Student: The target is a DUF3597 domain-containing protein from Sphingomonadales.

Target sequence: MSVFGAIKDAIFGKDETPAAPASPPPAAAPAAAAPPPPPPPAPAAKPAPTAEAIYAVLDDRAKARGEDLNYKTSIVDLMKALGQDSSLENRKKLAGELGYTGDTNDSATMNIWLHEKTMERLLR

Starting minibinder: SNKPKKAAAEGYDDYDANDPAVQRMYRNYAMRKLRKAEKAGKKGPAVELLKMMIGILAEMLRANQ

A model of the two together, with the target as the first chain:
């Protein structure tokens, strides 16, 4: 599973990638008259979220953890709010997934880029 | 808070988002990206994100001074 994919899933509950996650009902039984319909009736084209909607989810998650997390500006705190591994190793994986080409040992530059890029990708 | 950055090259998560120097770095980064996007005539949620981030960071800088 990609690090970005895990972030997106944690914010939206279930990734809106095409219908792939619908496990068939336990009845692998006969002739499903319904080929696996798409997952529960979600619009075929889910509108892109707003940054405000993403921040509302993050705020709720930070509140549930009882921590004062700076998720609006920090990729580390954003990942912590979502219960994701915020270690440098995992952030380097995320950086590779998003196409970061800078110095991964410059944590301030990398983390700023990661936060902005993660938010940008979530808005797609 | 003005916590020093830890020097552990790969193992430590010592980045402090409350450091005003870091907040200025992000604000400058967002301003540069916004200017580039506006020059290219881009609109949409990514441009609005940049505007929002600049405002958030400016508020944080004012509050931390």
């Amino acid at each position: 599973m990609s690090v970005f994919g895990a972030i997106k899933d944690a914010i939206f509950g279930k990734d809106e990638t095409p219908a792939a996650p619908a496990s068939p009902p336990p009845a692998a039984a006969p002739a499903a008259a319904a080929p696996p319909p798409p997952p529960p009736p979600a619009p075929a084209a889910k509108p892109a979220p707003t940054a405000e909607a993403i921040y509302a989810v993050l705020d709720d998650r930070a509140k549930a953890r009882g921590e004062d997390l700076n998720y609006k500006t920090s990729i580390v705190d954003l990942m912590k709010a979502l219960g994701q591994d915020s270690s440098l190793e995992n952030r380097k994986k995320l950086a590779g997934e998003l196409g970061y080409t800078g110095d991964t040992n410059d944590s301030a530059t990398m983390n700023i880029w990661l936060h902005e890029k993660t938010m940008e990708r979530l808005l797609r | 808070s003005n916590k020093p950055k830890k020097a552990a090259a790969e193992g430590y998560d010592d980045y402090d988002a409350n450091d005003p120097a870091v907040q200025r770095m992000y604000r400058n980064y967002a301003m540069r990206k916004l200017r580039k996007a506006e020059k290219a005539g881009k609109k949409g949620p990514a441009v609005e994100l940049l505007k929002m981030m600049i405002g958030i960071l400016a508020e944080m800088l004012r509050a931390n001074q």

All structures and outcomes here are model predictions, untested by experiment.

What does Glu10Ala+Ala17Pro+Lys42Glu do to the starting binder?

Tutor: Predicted binding is unchanged, so the starting design remains the current lead. In the binder's N-terminal loop, Ala10 gains a backbone hydrogen bond to target Lys80, while Pro17 keeps alanine's contact with target Ser74 and adds Asn70. Binder position 42 has no lasting target contact with either charge. The added loop contacts bring no net benefit.

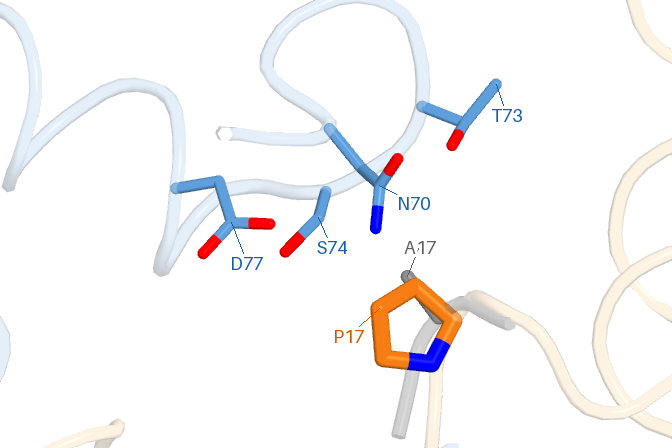
Ala17Pro near target Asn70, Thr73, Ser74 and Asp77, with the old side chain gray, the new one orange and target residues blue. The close-ups each come from a single predicted structure, whose polar contacts are dashed; only those that persist from model to model count as bonds in the text.

Student: What about Tyr29His+Leu57Asn?

Tutor: It performs about like the current lead in silico and is not kept. On the binder's first helix, His29 reproduces tyrosine's packing against target Ile112, Trp113 and Glu116, and its hydrogen bond to Glu116, suggesting that another ring can serve here. On the second helix, polar Asn57 only grazes target Thr73, where leucine packs against it.

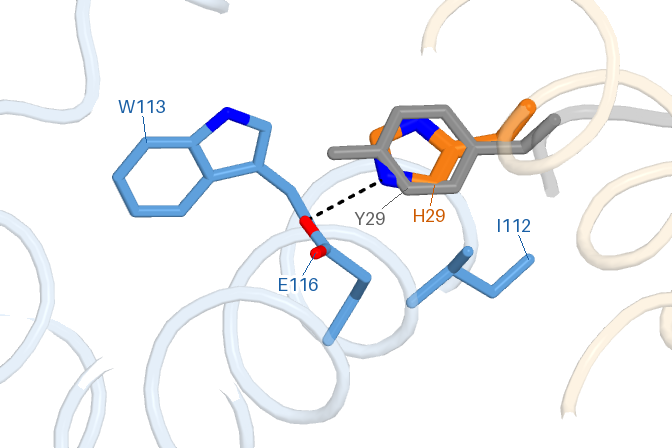
Tyr29His beside target Ile112, Trp113 and Glu116.

Student: And Arg27Tyr+Ile56Thr?

Tutor: No real change in binding is predicted, and the current lead stays. Binder position 27 engages the target with neither side chain. The smaller Thr56 gives up isoleucine's packing on target Tyr55 and just brushes Thr73, so that hydrophobic contact seems dispensable in this setting.

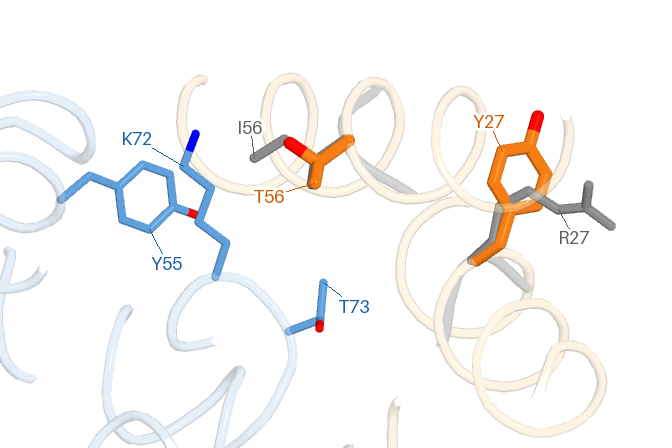
Ile56Thr and Arg27Tyr, with target Tyr55, Lys72 and Thr73.

Student: How does Asp13Phe+Tyr26Lys+Leu49Ile fare?

Tutor: It is expected to be a much weaker binder and is discarded. Binder Tyr26, on the first helix, packs against target Thr73, Ile112, His115 and Glu116, hydrogen-bonding to His115 and the Glu116 backbone. Flexible lysine manages only Ile112 packing and a hydrogen bond to the Thr73 backbone. Binder Phe13 forfeits aspartate's salt bridge to target Arg91, Ile49 loses leucine's contact with target Glu120, and the binder shifts position. Losing the ring is a plausible cause, but any of the edits could contribute.

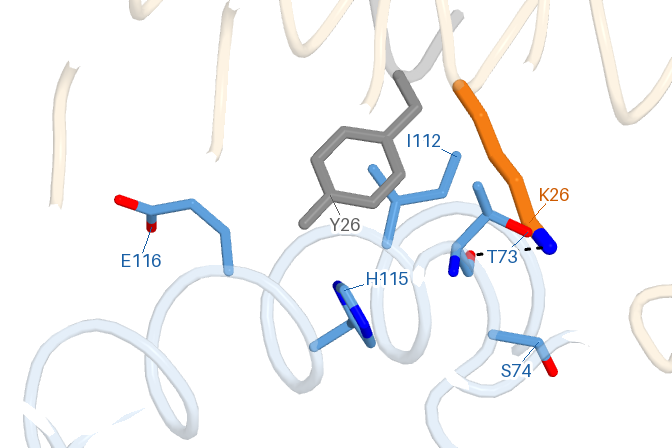
Tyr26Lys among target Thr73, Ser74, Ile112, His115 and Glu116.

Student: What happens with Ala8Arg+Val22Tyr+Ala30Leu?

Tutor: This mutant outperforms the starting design in silico and becomes the current lead, with all three edits carried forward. On the binder's first helix, Val22 hardly reaches target Ala108 and Ile112. The longer Tyr22 packs against target Thr73 and Ile112 and hydrogen-bonds to the Thr73 backbone. Binder Leu30 adds packing on target Glu116 that alanine lacks, while Arg8 makes no steady contact. Better filling of the interface may explain the gain, though no edit is isolated. It comes even as binder Tyr29 loses its hydrogen bond to Glu116.

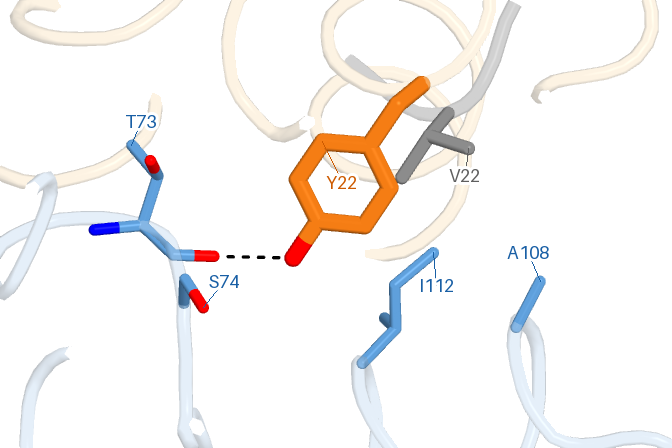
Val22Tyr with target Thr73, Ser74, Ala108 and Ile112.

Student: What does Ala17Pro+Met25Leu do on that background?

Tutor: Predicted binding stays level, so neither edit is adopted. Binder Pro17 adds target Ser74 to alanine's Asn70 contact. On the first helix, Leu25 holds on to target Ile112 but lacks methionine's reach to Ala108. Either these differences matter little or they cancel.

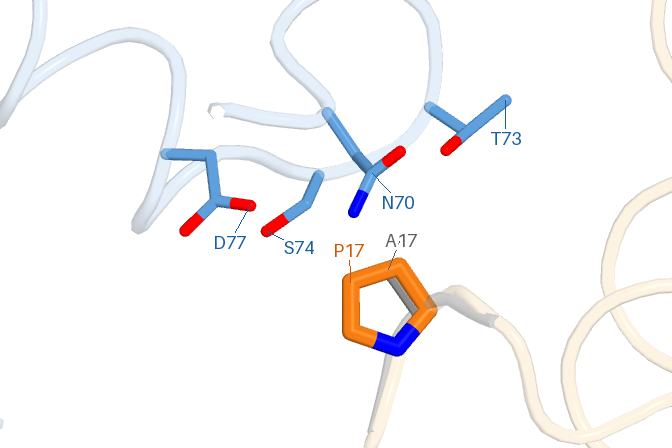
Ala17Pro near target Asn70, Thr73, Ser74 and Asp77.

Student: How about Asn28Asp+Tyr29Phe?

Tutor: It is predicted neither to stabilize nor to destabilize the complex, and is set aside. Binder position 28 stays out of the interface. Phe29 packs on target Ile112, Trp113 and Glu116 as tyrosine does, so the hydroxyl appears unnecessary. Nearby, binder Leu30 loses its contact with target Glu116.

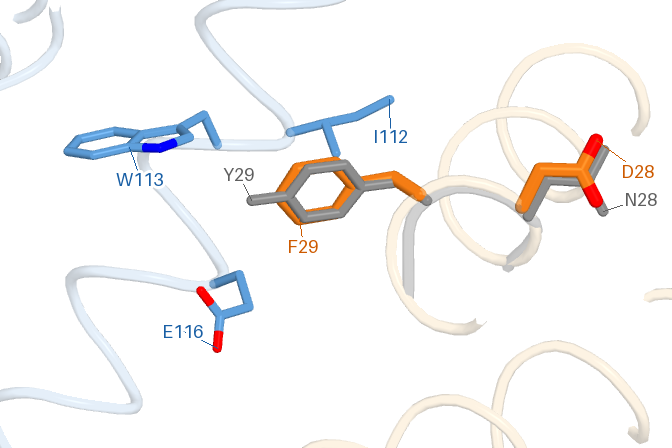
Tyr29Phe and Asn28Asp, with target Ile112, Trp113 and Glu116.

Student: And Ala17Pro+Met25Leu+Glu59Arg?

Tutor: It matches the current lead in silico without replacing it. Binder Pro17 again gains target Ser74, and Leu25 again loses target Ala108. Position 59 on the binder's second helix has no steady target partner before or after, which probably explains why reversing its charge adds nothing.

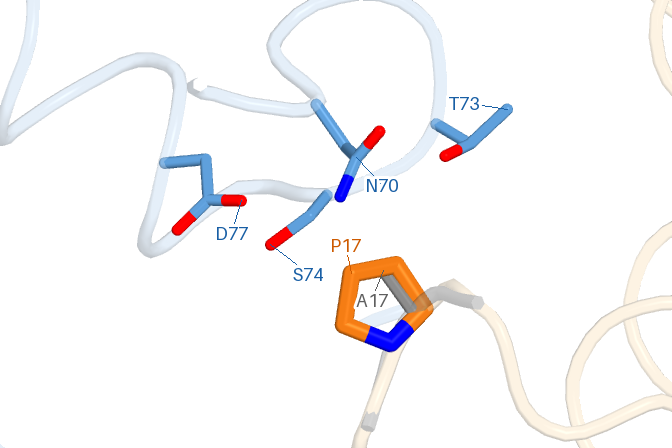
Ala17Pro alongside target Asn70, Thr73, Ser74 and Asp77.

Student: What comes of Lys6Arg+Asp14Ala?

Tutor: Expected binding is about the same, and the current lead stands. In the binder's loop, Arg6 gains a hydrogen bond to the backbone of target Asn105, where lysine has no regular contact. Ala14 trades aspartate's hydrogen bond to target Asn111 for packing on Val76. The loop seems able to exchange some contacts at no net cost.

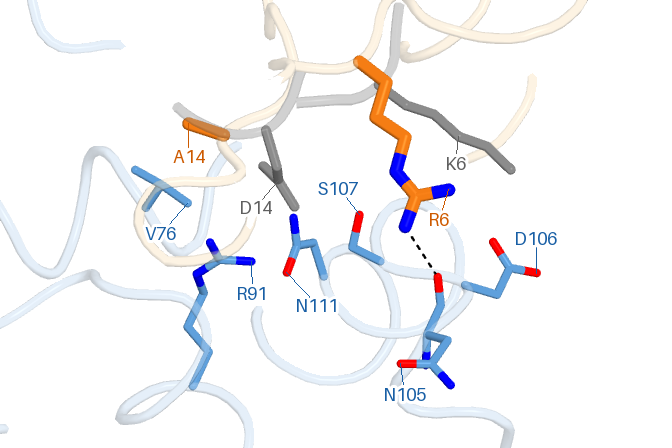
Asp14Ala and Lys6Arg, with target Val76, Arg91, Asn105, Asp106, Ser107 and Asn111.

Student: How does Ala7Leu+Tyr29Phe compare?

Tutor: Predicted binding is improved, and both edits enter the current lead. Binder position 7 has no steady target contact either way, and Phe29 keeps tyrosine's packing on target Ile112, Trp113 and Glu116. The differences lie elsewhere: binder Tyr15 gains a hydrogen bond to target Ser107, and binder Lys33 forms a salt bridge with target Glu120, although it also nears the like-charged Lys117. Binder Leu30 loses its Glu116 contact. Since Tyr29Phe gave no gain alongside Asn28Asp, it cannot simply take the credit, and the edited residues' own contacts don't explain the result.

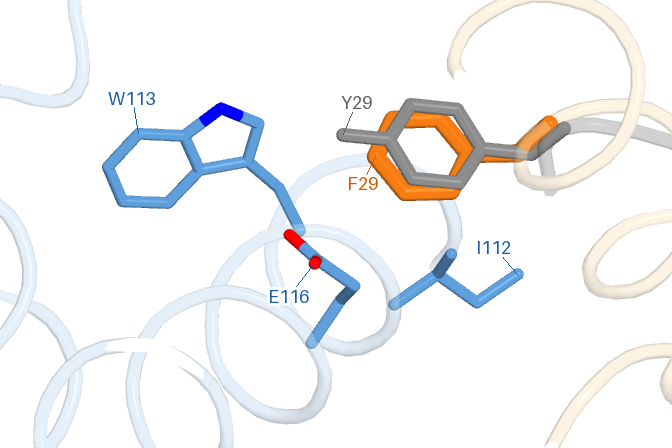
Tyr29Phe against target Ile112, Trp113 and Glu116.

Student: What about Tyr15Pro+Glu59Arg?

Tutor: This mutant underperforms in silico and is dropped. In the binder's loop, Tyr15 packs on target Ser107 and Ala108 and hydrogen-bonds to Ser107; proline retains only the Ala108 contact. Its neighbours let go too, with binder Tyr12 losing its backbone hydrogen bond to target Arg91, and Asp13 its hold on Ser107. Binder Arg59 stays clear of the target and was tolerated earlier, so proline is the likelier cause, perhaps by constraining the loop as well as removing the aromatic ring.

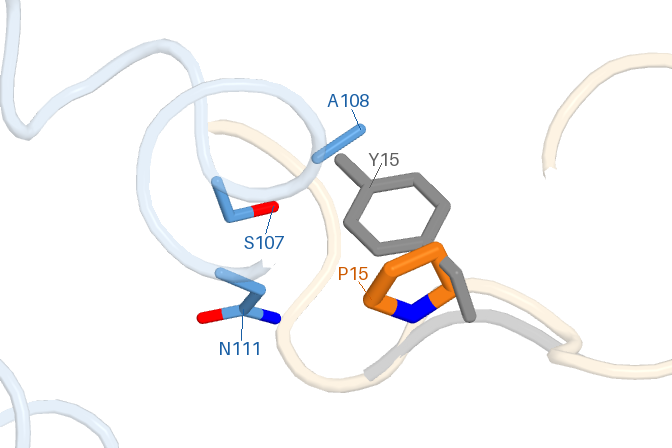
Tyr15Pro beside target Ser107, Ala108 and Asn111.

Student: And Tyr26Gly+Leu49Pro+Leu50Asn?

Tutor: It is predicted to destabilize the complex severely and is rejected. No reliable binding arrangement emerges, so new contacts cannot be described. Glycine removes the binder's Tyr26 ring and its hydrogen bonds to target His115 and Glu116. On the second helix, the edits replace Leu49, which covers target Met119, Glu120 and Leu123, and Leu50, which rests on Glu116. Glycine and proline also tend to disrupt helices, so the fold itself may suffer.

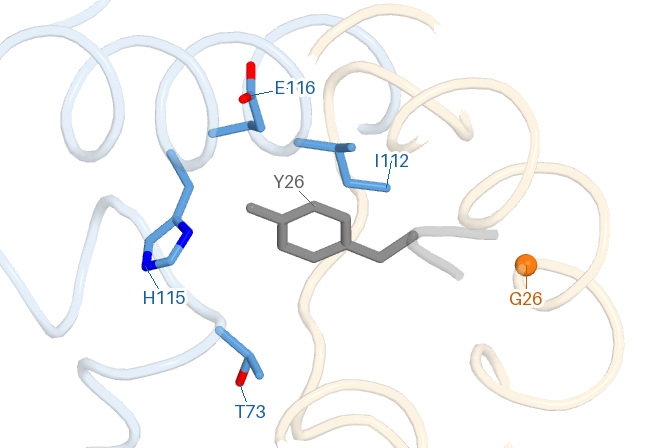
Tyr26Gly laid onto the current lead's pose, with target Thr73, Ile112, His115 and Glu116.

Student: What does Tyr15Pro+Met25Leu give?

Tutor: Predicted binding is reduced, so the current lead is retained. Binder Pro15 again loses target Ser107, and the hydrogen bonds from binder Tyr12 to target Arg91 and from Asp13 to Ser107 disappear, though Asp13 gains a salt bridge to Arg91. Binder Leu25 keeps target Ile112 but loses Ala108 and Thr109. As Met25Leu was tolerated on the previous lead, the evidence again points toward proline.

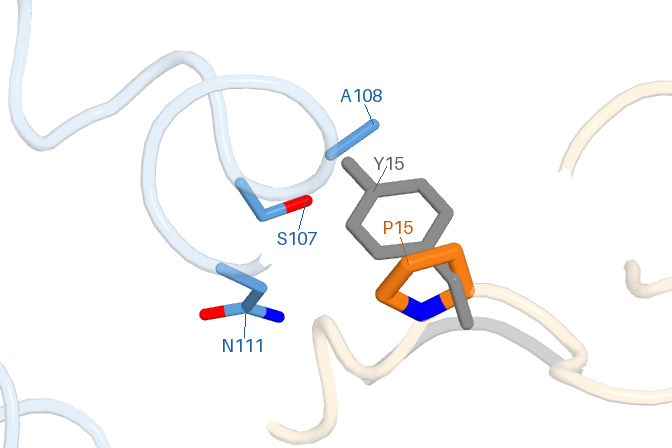
Tyr15Pro near target Ser107, Ala108 and Asn111.

Student: How does Tyr12Gly+Tyr15Asn+Phe29Tyr do?

Tutor: A weaker binder is expected, and the edits are not kept. Binder Gly12 loses the backbone hydrogen bond to target Arg91. Asn15 leaves target Ser107 and Ala108 to hydrogen-bond with Ser74 and Asp77, while binder Asp13 releases target Ser107 and Asn111 and the pose moves. Tyr29 packs as phenylalanine does. The new polar bonds apparently cannot replace the loop's former grip, though the edits cannot be separated.

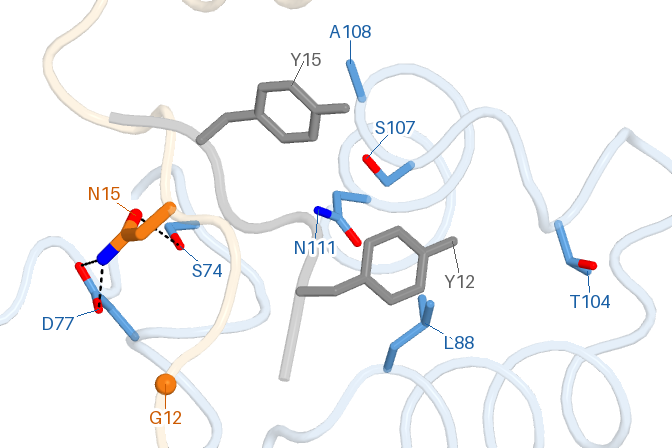
Tyr15Asn and Tyr12Gly, with target Ser74, Asp77, Leu88, Thr104, Ser107, Ala108 and Asn111.

Student: What about Leu49Gln+Leu50Phe+Leu57Ile?

Tutor: It underperforms by a wide margin in silico and is discarded. On the binder's second helix, Gln49 keeps only target Leu123, losing leucine's contacts with Met119 and Glu120. Binder Phe50 and Ile57 still touch target Glu116 and Thr73, respectively, but binder Lys33 and Ala46 lose their links to Glu120. Polar glutamine probably suits this largely hydrophobic patch poorly, and the bulkier Phe50 may also disturb the fit.

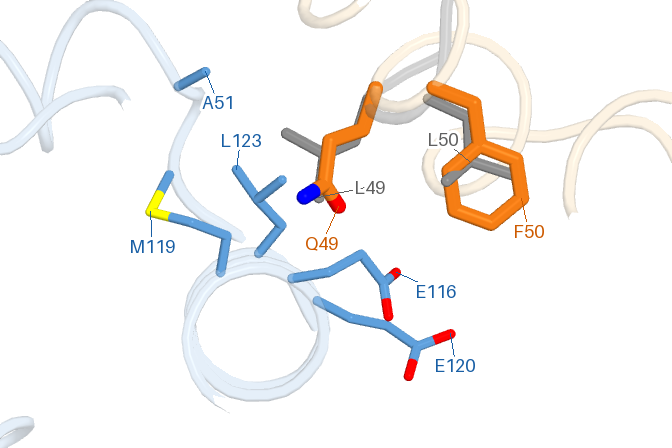
Leu49Gln and Leu50Phe, with target Ala51, Glu116, Met119, Glu120 and Leu123.

Student: And Glu10Met+Tyr26Ile?

Tutor: Predicted binding is sharply reduced, so the current lead stays. The binder has no dependable modelled position on the target. Its Glu10 makes no steady contact and was replaced harmlessly earlier, which casts suspicion on position 26. Isoleucine is hydrophobic, but lacks tyrosine's reach and cannot reproduce its side-chain hydrogen bonding at target His115 and Glu116.

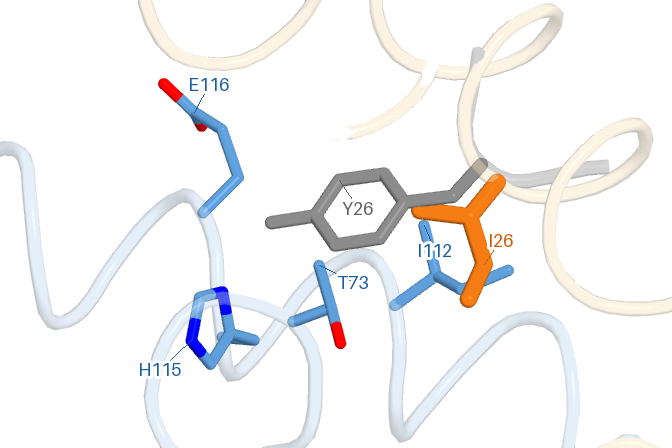
Tyr26Ile laid onto the current lead's pose, with target Thr73, Ile112, His115 and Glu116.

Student: Which design is best overall?

Tutor: The one carrying Ala7Leu+Ala8Arg+Val22Tyr+Tyr29Phe+Ala30Leu. It far outperforms the starting design in silico, with a confidently predicted interface.

Final sequence: SNKPKKLRAEGYDDYDANDPAYQRMYRNFLMRKLRKAEKAGKKGPAVELLKMMIGILAEMLRANQ

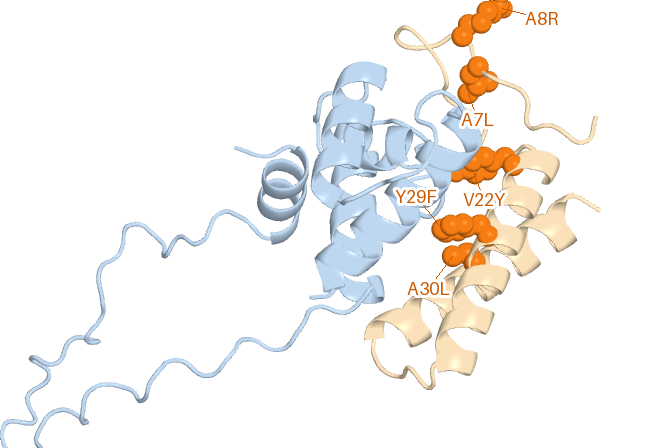
The whole final complex, with the target pale blue, the binder pale orange and side chains that differ from the start as orange spheres.

Student: So what does this target want from a binder?

Tutor: The predictions favor an aromatic first helix lying across target Thr73 and the stretch from Ile112 to Glu116. Binder Tyr26 appears central, combining broad packing with hydrogen bonds; every mutant replacing it fares far worse, though each carries other edits. Tyrosine at binder position 22 reaches the target's Thr73 backbone, and position 29 accepts phenylalanine, tyrosine or histidine. Binder Lys33 complements target Glu116 and Glu120.

On the binder's second helix, they favor leucines at 49 and 50, with Leu49 covering target Met119 and Leu123. In the loop, they favor Tyr15 against target Ser107 and Ala108, supported by hydrogen bonds from binder Tyr12 and Asp13.

Binder positions 17, 25, 56, 57 and 59 look more forgiving, and extra loop contacts do not reliably help. The predictions argue against replacing Tyr26, putting proline or asparagine at 15, or placing polar or helix-breaking residues at 49 and 50.